Shaping a nanobody to a helical patch on an ATP-binding cassette protein

This site on an ATP-binding cassette domain-containing protein mixes hydrophobic side chains with charges of both signs. A binder must cover the oily surface while accommodating nearby arginines and glutamates. The effects described here, structures and outcomes alike, are computed from predicted interfaces rather than measured.

Target sequence: MTKTLAVSGITRSFRGVKALVGVDLTVTSGAVLGLIGPNGAGKSTLVNIISGYDRPDTGTVTMDGVDVTRTDARTKARNGLARTFQHGHTYHGLSVRENIEVAALGTGRRRAEARRRATELMERLGIADRANQLAAALPHGTERRLGVARALAIEPRYLLLDEPAAGLNEGEIGEFGDVVRSIAAEGTGVLLIDHNIRLIMAVCDTIHVVVQGKSFLEGTPETVQRSEALAEAYLGRSGRAHDAA

Starting nanobody: QVQLQESGGGLVAAGGSLRLSCAASGNIFSIGRMGWYRQAPGKERELVASISRDGKTLYADSVKGRFTISRDNAKNTVYLAMASLKPEDTAVYYCAASRRDGGPLLFVYGESVAYWGQGTQVTVSS

Computed backbone of the complex, before any changes:
Amino acid sequence: MTKTLAVSGITRSFRGVKALVGVDLTVTSGAVLGLIGPNGAGKSTLVNIISGYDRPDTGTVTMDGVDVTRTDARTKARNGLARTFQHGHTYHGLSVRENIEVAALGTGRRRAEARRRATELMERLGIADRANQLAAALPHGTERRLGVARALAIEPRYLLLDEPAAGLNEGEIGEFGDVVRSIAAEGTGVLLIDHNIRLIMAVCDTIHVVVQGKSFLEGTPETVQRSEALAEAYLGRSGRAHDAA
Amino acid sequence: QVQLQESGGGLVAAGGSLRLSCAASGNIFSIGRMGWYRQAPGKERELVASISRDGKTLYADSVKGRFTISRDNAKNTVYLAMASLKPEDTAVYYCAASRRDGGPLLFVYGESVAYWGQGTQVTVSS
């Protein structure tokens, strides 16, 4: 059986505002699925539902054939679903190493094992030179890499990367793209959400597009970038894309 | 290397018309999609219209039905016919071009724009 993280028919409204009106997507083990769309399209709501921080009004979330729609975020994390966040989910009073060790200990590892895992992840994410530095003192790009290392510390089957490339320069984006591909090559199913279209086009096997809370288009990077209908949808929202959410 | 030269800007009364032109020179074989961006004072630069080498057009909602983009590949020139102009159309208009391999989505993002003109001012008075 092919291992997948899938959502089907997801809807969600807040005080009459329809944030999601029908989303279907599938993250396949060992592959990278990109999730893009104009600002306000419902991407954050969808990620919260998949990760268990919110419940859908209708529809299902299935992880490796098991319905996890009503499972909370803590239980999903124990079952192999990790996510990063845009902001504020590192322990600012702890060092880079300590932040990763705490995440690794949360899986039941002994201290020595957690330390070894932290060392491996710091090297993999290129932050080992800052191991003893407090998270509060990190540049934004380094803090985001720390967030990815913390998510990987739990050895997830599925990894939700929420704008992990924000603030990276072109060279750093290339290096980070290689890390994302290596994560998928080890069998992890990756959902990548980023507005950096170069990263999305470079690393994703498939791209899922959401517009106005609904699945709009899914295809290869080539298919998506050549879609006149999608470009028109983005351009019709260009003023709103630059406005607040 | 490609150079883009805009012309046709100016001052016009509301409801009036203007036609912008952008001539490309240099290594014109490398040019793919062409288009027009604009930037009003205090605002971000935005795509107004684009046109592929084979004539597929794309318009921002704010100008659809009022502006027409066209392209003469023999002259390596792109045009923007602007009708029913409004004060909100006041901006510096920039010609933009991608390399041949660019698709429309990356052009909307501005990521595939390889060449920019210097801009031409359009001012619409009430």

Numbering is sequential along each chain, without an antibody scheme. The nanobody's CDR3 loop lies against target Ile197, Gln225 and Tyr234, while CDR2 and the framework meet the stretch from target Glu228 to Gly236. Each round mutates the nanobody and compares the result with the parent sequence, the best design so far.

Round 1 combines p.Lys56Tyr in CDR2 with p.Tyr109Val in CDR3, and scores level with the parent sequence. Tyr56 rests against target Glu228, as lysine does. Val109 still touches target Ile197 and Tyr234 but cannot hydrogen-bond to the latter, suggesting that this bond is dispensable. Neither mutation is kept.

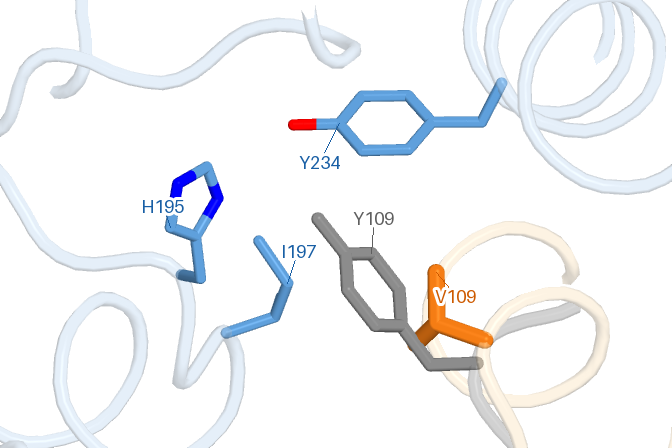
The p.Tyr109Val mutation beside target Ile197 and Tyr234, with the old side chain gray, the new one orange and target residues blue. In every panel, a dashed line is a polar contact in that particular model; the text goes by what most predictions agree on, which may be fewer bonds.

Round 2, with p.Leu105Ile and p.Tyr109Leu in CDR3, ranks worse. Ile105 reaches target Ala231 but loses Tyr234 and the backbone hydrogen bond to Gln225. Leu109 makes the same contacts as valine in round 1, so suspicion falls on isoleucine, whose branching near the backbone may fit poorly. Both are dropped.

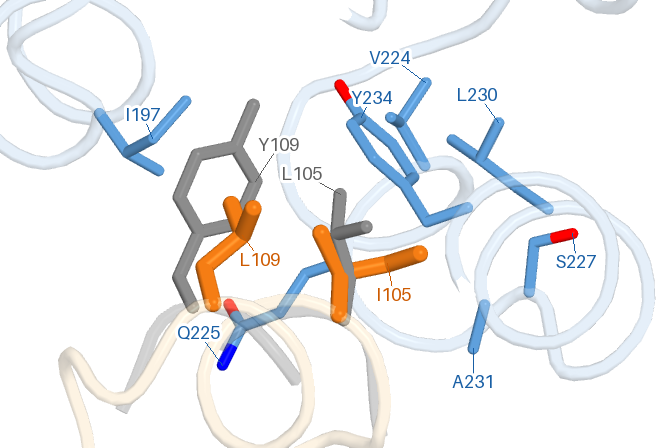
The p.Leu105Ile and p.Tyr109Leu mutations among target Ile197, Gln225, Leu230 and Tyr234.

In round 3, the CDR3 mutations p.Gly102Asp and p.Leu105Phe give a predicted gain. Phe105 retains leucine's contacts and adds target Ile36, Ile197, Met201, Val224 and Ala231, apparently filling a hydrophobic pocket more completely. Asp102 forms a salt bridge with target Arg198, where glycine has no stable partner. Either could contribute, and both enter the parent sequence.

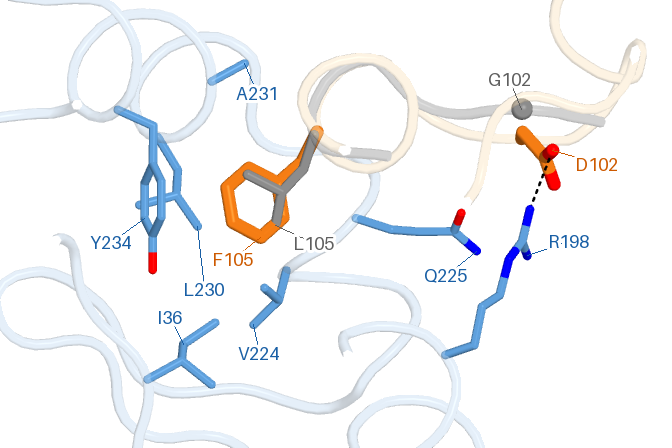
The p.Leu105Phe and p.Gly102Asp mutations with target Ile36, Arg198, Val224, Leu230 and Tyr234.

Round 4 brings p.Asp101Glu and p.Glu111Ser to CDR3 and is predicted to bind better. Glu101 preserves aspartate's backbone hydrogen bond to target Arg226. In the parent sequence, Glu111 only grazes target His195, Asn196 and Ile197; with serine there, the backbones of nanobody residues 110 and 111 hydrogen-bond to target Asp243. Removing a negative charge may ease the approach to that acid. Both mutations carry forward.

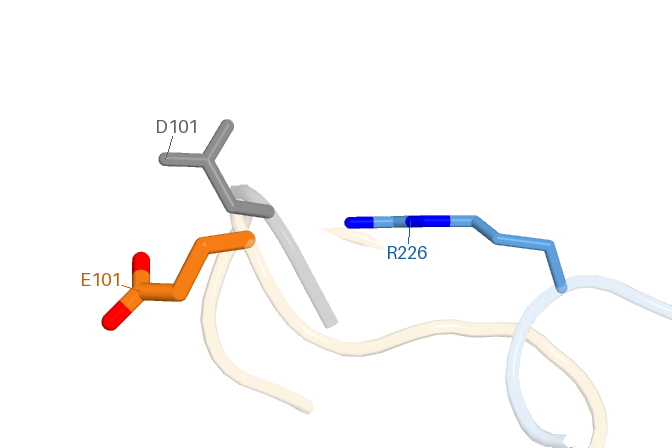
The p.Asp101Glu mutation beside target Arg226.

With p.Gly103Ala and p.Pro104Met in CDR3, round 5 scores far below the parent sequence. Before the change, Gly103 hydrogen-bonds through its backbone to target Gln225, and Pro104 lies against target Arg226 and Glu228. The variant has no reliable predicted placement, so its contacts cannot be read. Glycine's flexibility or proline's rigid ring may help shape the loop, and both stay.

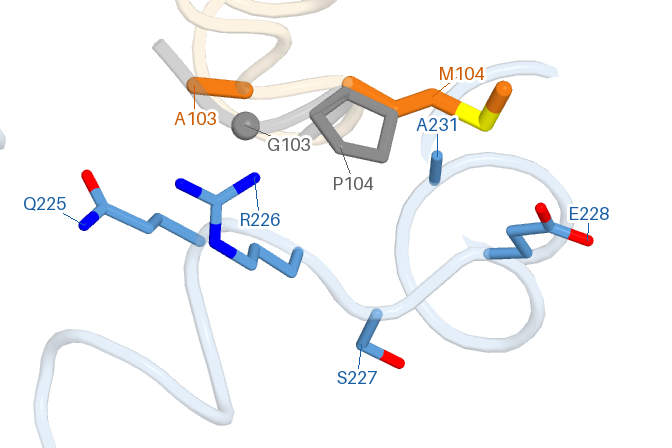
The p.Pro104Met and p.Gly103Ala mutations near target Gln225, Arg226 and Glu228.

Round 6 pairs p.Phe29Ser in CDR1 with p.Gly103Val and ranks about even. Neither residue at position 29 makes lasting target contact. Val103 trades glycine's hydrogen bond for packing against target Gln225, while nanobody Leu106 gains a backbone bond to that residue. Position 103 can evidently hold a side chain, which makes proline's removal the likelier problem in round 5. The parent sequence stands.

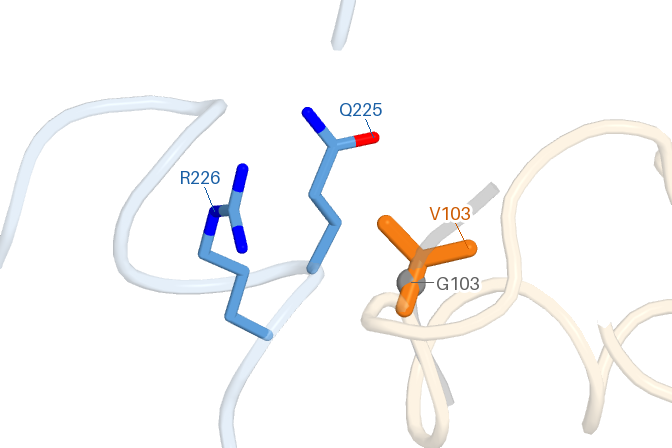
The p.Gly103Val mutation next to target Gln225 and Arg226.

Round 7 introduces p.Tyr59Lys in CDR2 and p.Ser112Asp in CDR3, for a large predicted loss. Lys59, like tyrosine, only brushes target Leu235. Asp112 sits closer than serine to target Ile197 and Arg198, forming a salt bridge with the arginine, while nanobody Gly110 loses its bond to target Asp243. These contacts do not explain so large a drop, and the pair is discarded.

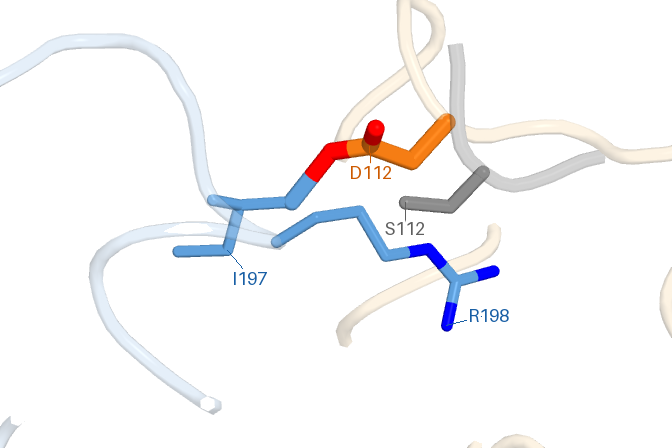
The p.Ser112Asp mutation beside target Ile197 and Arg198.

In round 8, p.Lys56Ser together with p.Gly103Val is computed to be favorable. Ser56 replaces lysine's salt bridge to target Glu228 with a hydrogen bond, and nanobody Arg33 now pairs with that glutamate. Val103 again packs against target Gln225. Nanobody Glu101 swaps its backbone bond to target Arg226 for a salt bridge, and framework Asp61 gains a backbone bond to target Leu235, though Tyr109 leaves target Tyr234.

Since Val103 brings no net gain in round 6, the small serine may help by making room for Arg33, but neither mutation is tested alone. Both join the parent sequence.

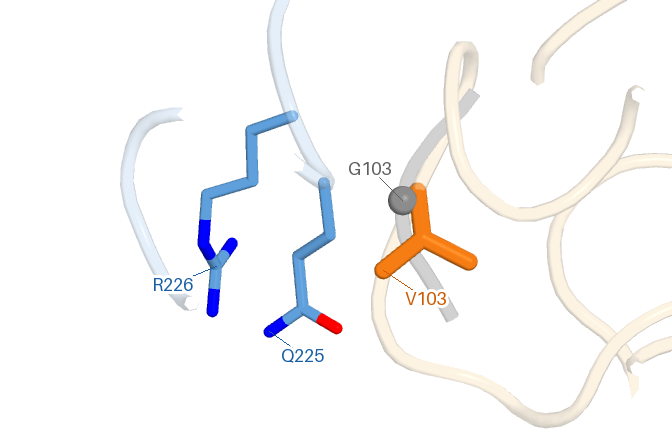
The p.Gly103Val mutation with target Gln225 and Arg226.

Round 9, carrying p.Asp102Gln and p.Pro104Val, ranks far worse. Asp102 now sits near the like-charged target Glu228 in the parent sequence, so a neutral amide might be expected to relieve repulsion. However, valine removes the proline ring lying against target Arg226 and Glu228, and no dependable binding geometry emerges. Proline's loss may again be responsible. Neither change is retained.

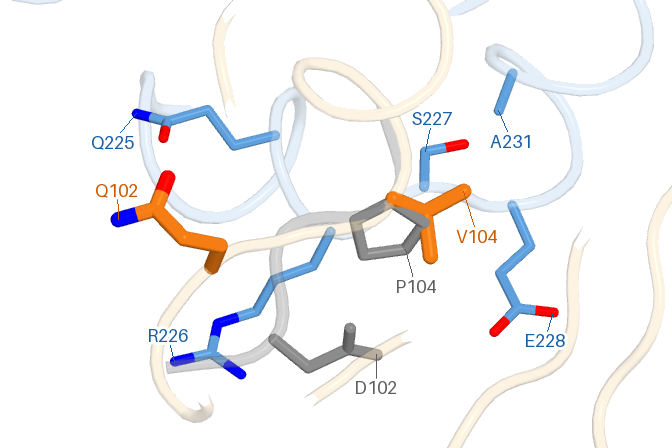
The p.Pro104Val and p.Asp102Gln mutations near target Arg226 and Glu228.

The CDR3 mutations p.Tyr109Asp and p.Ser111Tyr make round 10 strongly unfavorable in the prediction. Asp109 loses tyrosine's contact with target His242 and puts a charge against hydrophobic Ile197. Tyr111 leans on target Arg198 in place of serine's backbone hydrogen bond. The nanobody shifts, losing backbone bonds to target Gln225 and Leu235. Misplaced charge or added bulk could be the cause, and both are rejected.

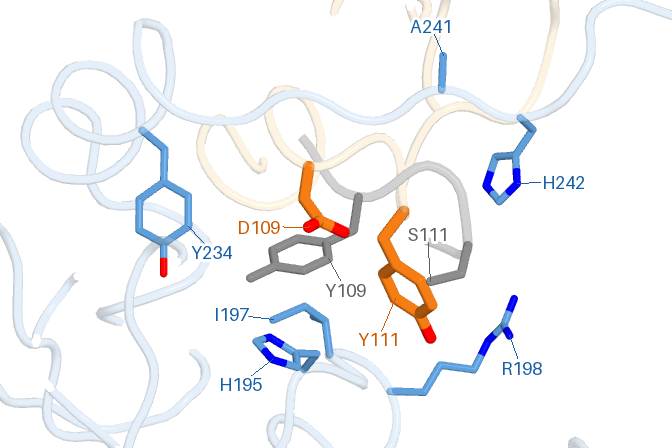
The p.Tyr109Asp and p.Ser111Tyr mutations among target Ile197, Arg198 and His242.

Round 11 tests p.Tyr59Asn with p.Phe105Trp and is predicted to bind far worse. The variant cannot be placed with confidence. Tryptophan may be too large for the pocket Phe105 occupies between target Ile36, Met201 and Leu230. Yet Tyr59, despite hardly reaching target Leu235, is also replaced in round 7's large loss and might support the nanobody's own structure. The parent sequence is unchanged.

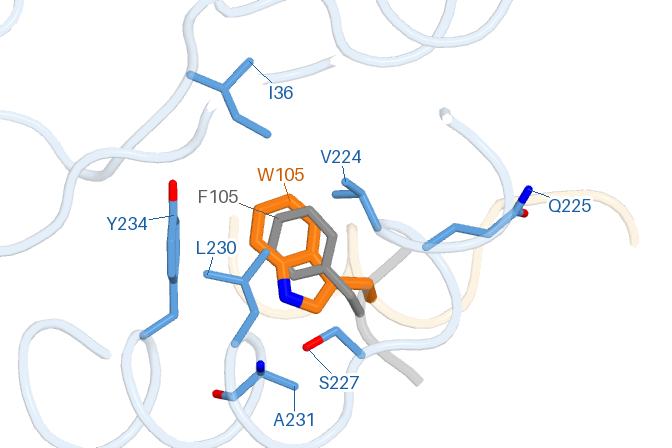
The p.Phe105Trp mutation near target Ile36, Val224, Leu230 and Tyr234.

For p.Ser56Tyr and p.Pro104Leu in round 12, the predicted loss is large. The parent sequence meets target Glu228 with both Ser56 and Pro104, whereas the variant yields no trustworthy complex. Tyr56 is tolerated in round 1, albeit in another background, so the evidence again points toward proline. Both mutations are set aside.

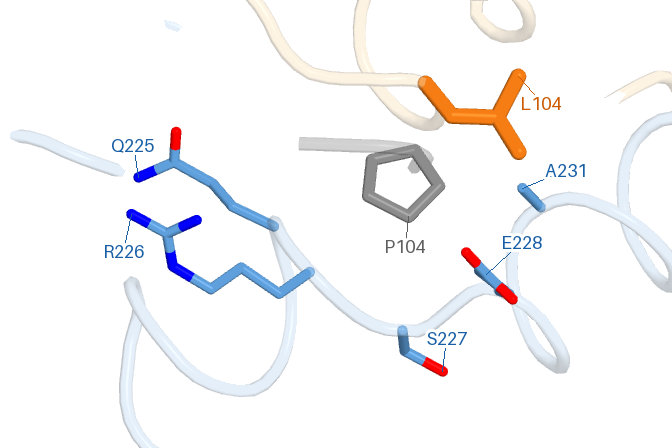
The p.Pro104Leu mutation near target Arg226, Glu228 and Ala231.

Round 13 applies p.Asp102Gly and p.Val108Thr in CDR3 and scores far lower. No credible arrangement is predicted. Val108 covers target Ala231, Tyr234 and Leu235, where threonine's similar shape would bring a hydroxyl onto a hydrophobic surface. Glycine removes the charge near target Glu228 but may loosen the loop. The effects cannot be separated, and neither mutation stays.

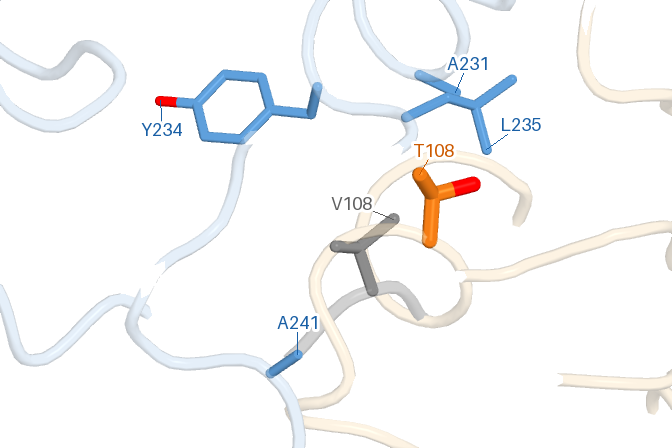
The p.Val108Thr mutation near target Ala231, Tyr234 and Leu235.

In round 14, p.Phe105Leu and p.Tyr109Phe rank worse than the parent sequence. Leu105 keeps the backbone bond to target Gln225 but no longer reaches Ile36, Met201 or Ala231, and neighboring nanobody Leu106 loses contacts too. Phe109 stays on target Ile197 and exchanges His242 for Tyr234. An underfilled pocket is a plausible explanation, consistent with round 3. The pair is not adopted.

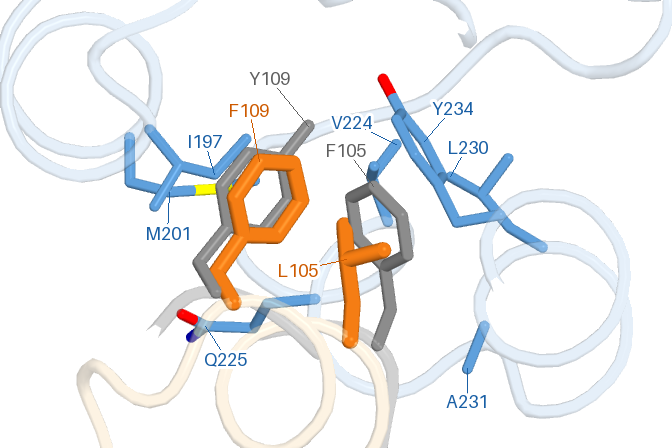
The p.Phe105Leu and p.Tyr109Phe mutations among target Ile197, Met201, Leu230 and Tyr234.

Round 15 places p.Leu106Arg and p.Ser112Lys in CDR3 and is computed to be highly unfavorable. The variant's position on the target is unresolved. Arginine replaces a leucine nestled against target Ile197 and Met201, and lysine replaces a serine that skims Ile197. Positive charges on this oily patch, close to target Arg198, probably suit it poorly. Both are discarded.

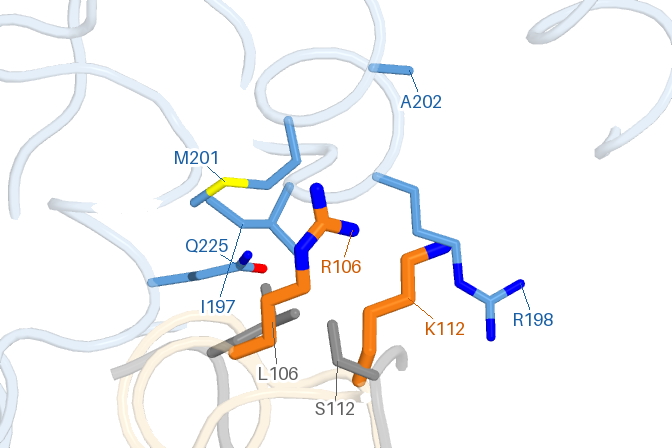
The p.Leu106Arg and p.Ser112Lys mutations, laid onto the earlier design's pose, near target Ile197, Arg198 and Met201.

The best design comes from round 8 and carries p.Lys56Ser, p.Asp101Glu, p.Gly102Asp, p.Gly103Val, p.Leu105Phe and p.Glu111Ser. It ranks far better than the start, with a confidently predicted interface.

Final nanobody: QVQLQESGGGLVAAGGSLRLSCAASGNIFSIGRMGWYRQAPGKERELVASISRDGSTLYADSVKGRFTISRDNAKNTVYLAMASLKPEDTAVYYCAASRREDVPFLFVYGSSVAYWGQGTQVTVSS

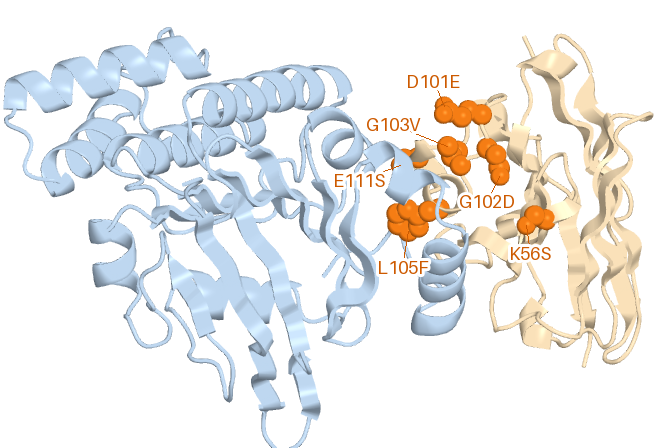
The final complex, with the target pale blue, the nanobody pale orange and side chains that differ from the start as orange spheres.

The predictions favor a hydrophobic CDR3 center for this target. Nanobody Phe105 fills the pocket around target Ile36, Met201, Val224 and Leu230, and it and Leu106 hold target Gln225 through backbone bonds. Pro104 appears to shape the loop, while Leu106, Val108 and a nonpolar or aromatic residue at 109 cover the surrounding surface. At the rim, they favor nanobody Arg33 and Ser56 facing target Glu228, Glu101 facing target Arg226, and a small serine at 111.

They disfavor designs that replace Pro104, put smaller or larger residues at 105, make 108 polar, or add charge at 106, 109 or 112. Replacing Tyr59 or Asp102 also accompanies large predicted losses, despite their unpromising contacts. Because every mutation comes with a partner, these single-position preferences remain inferences.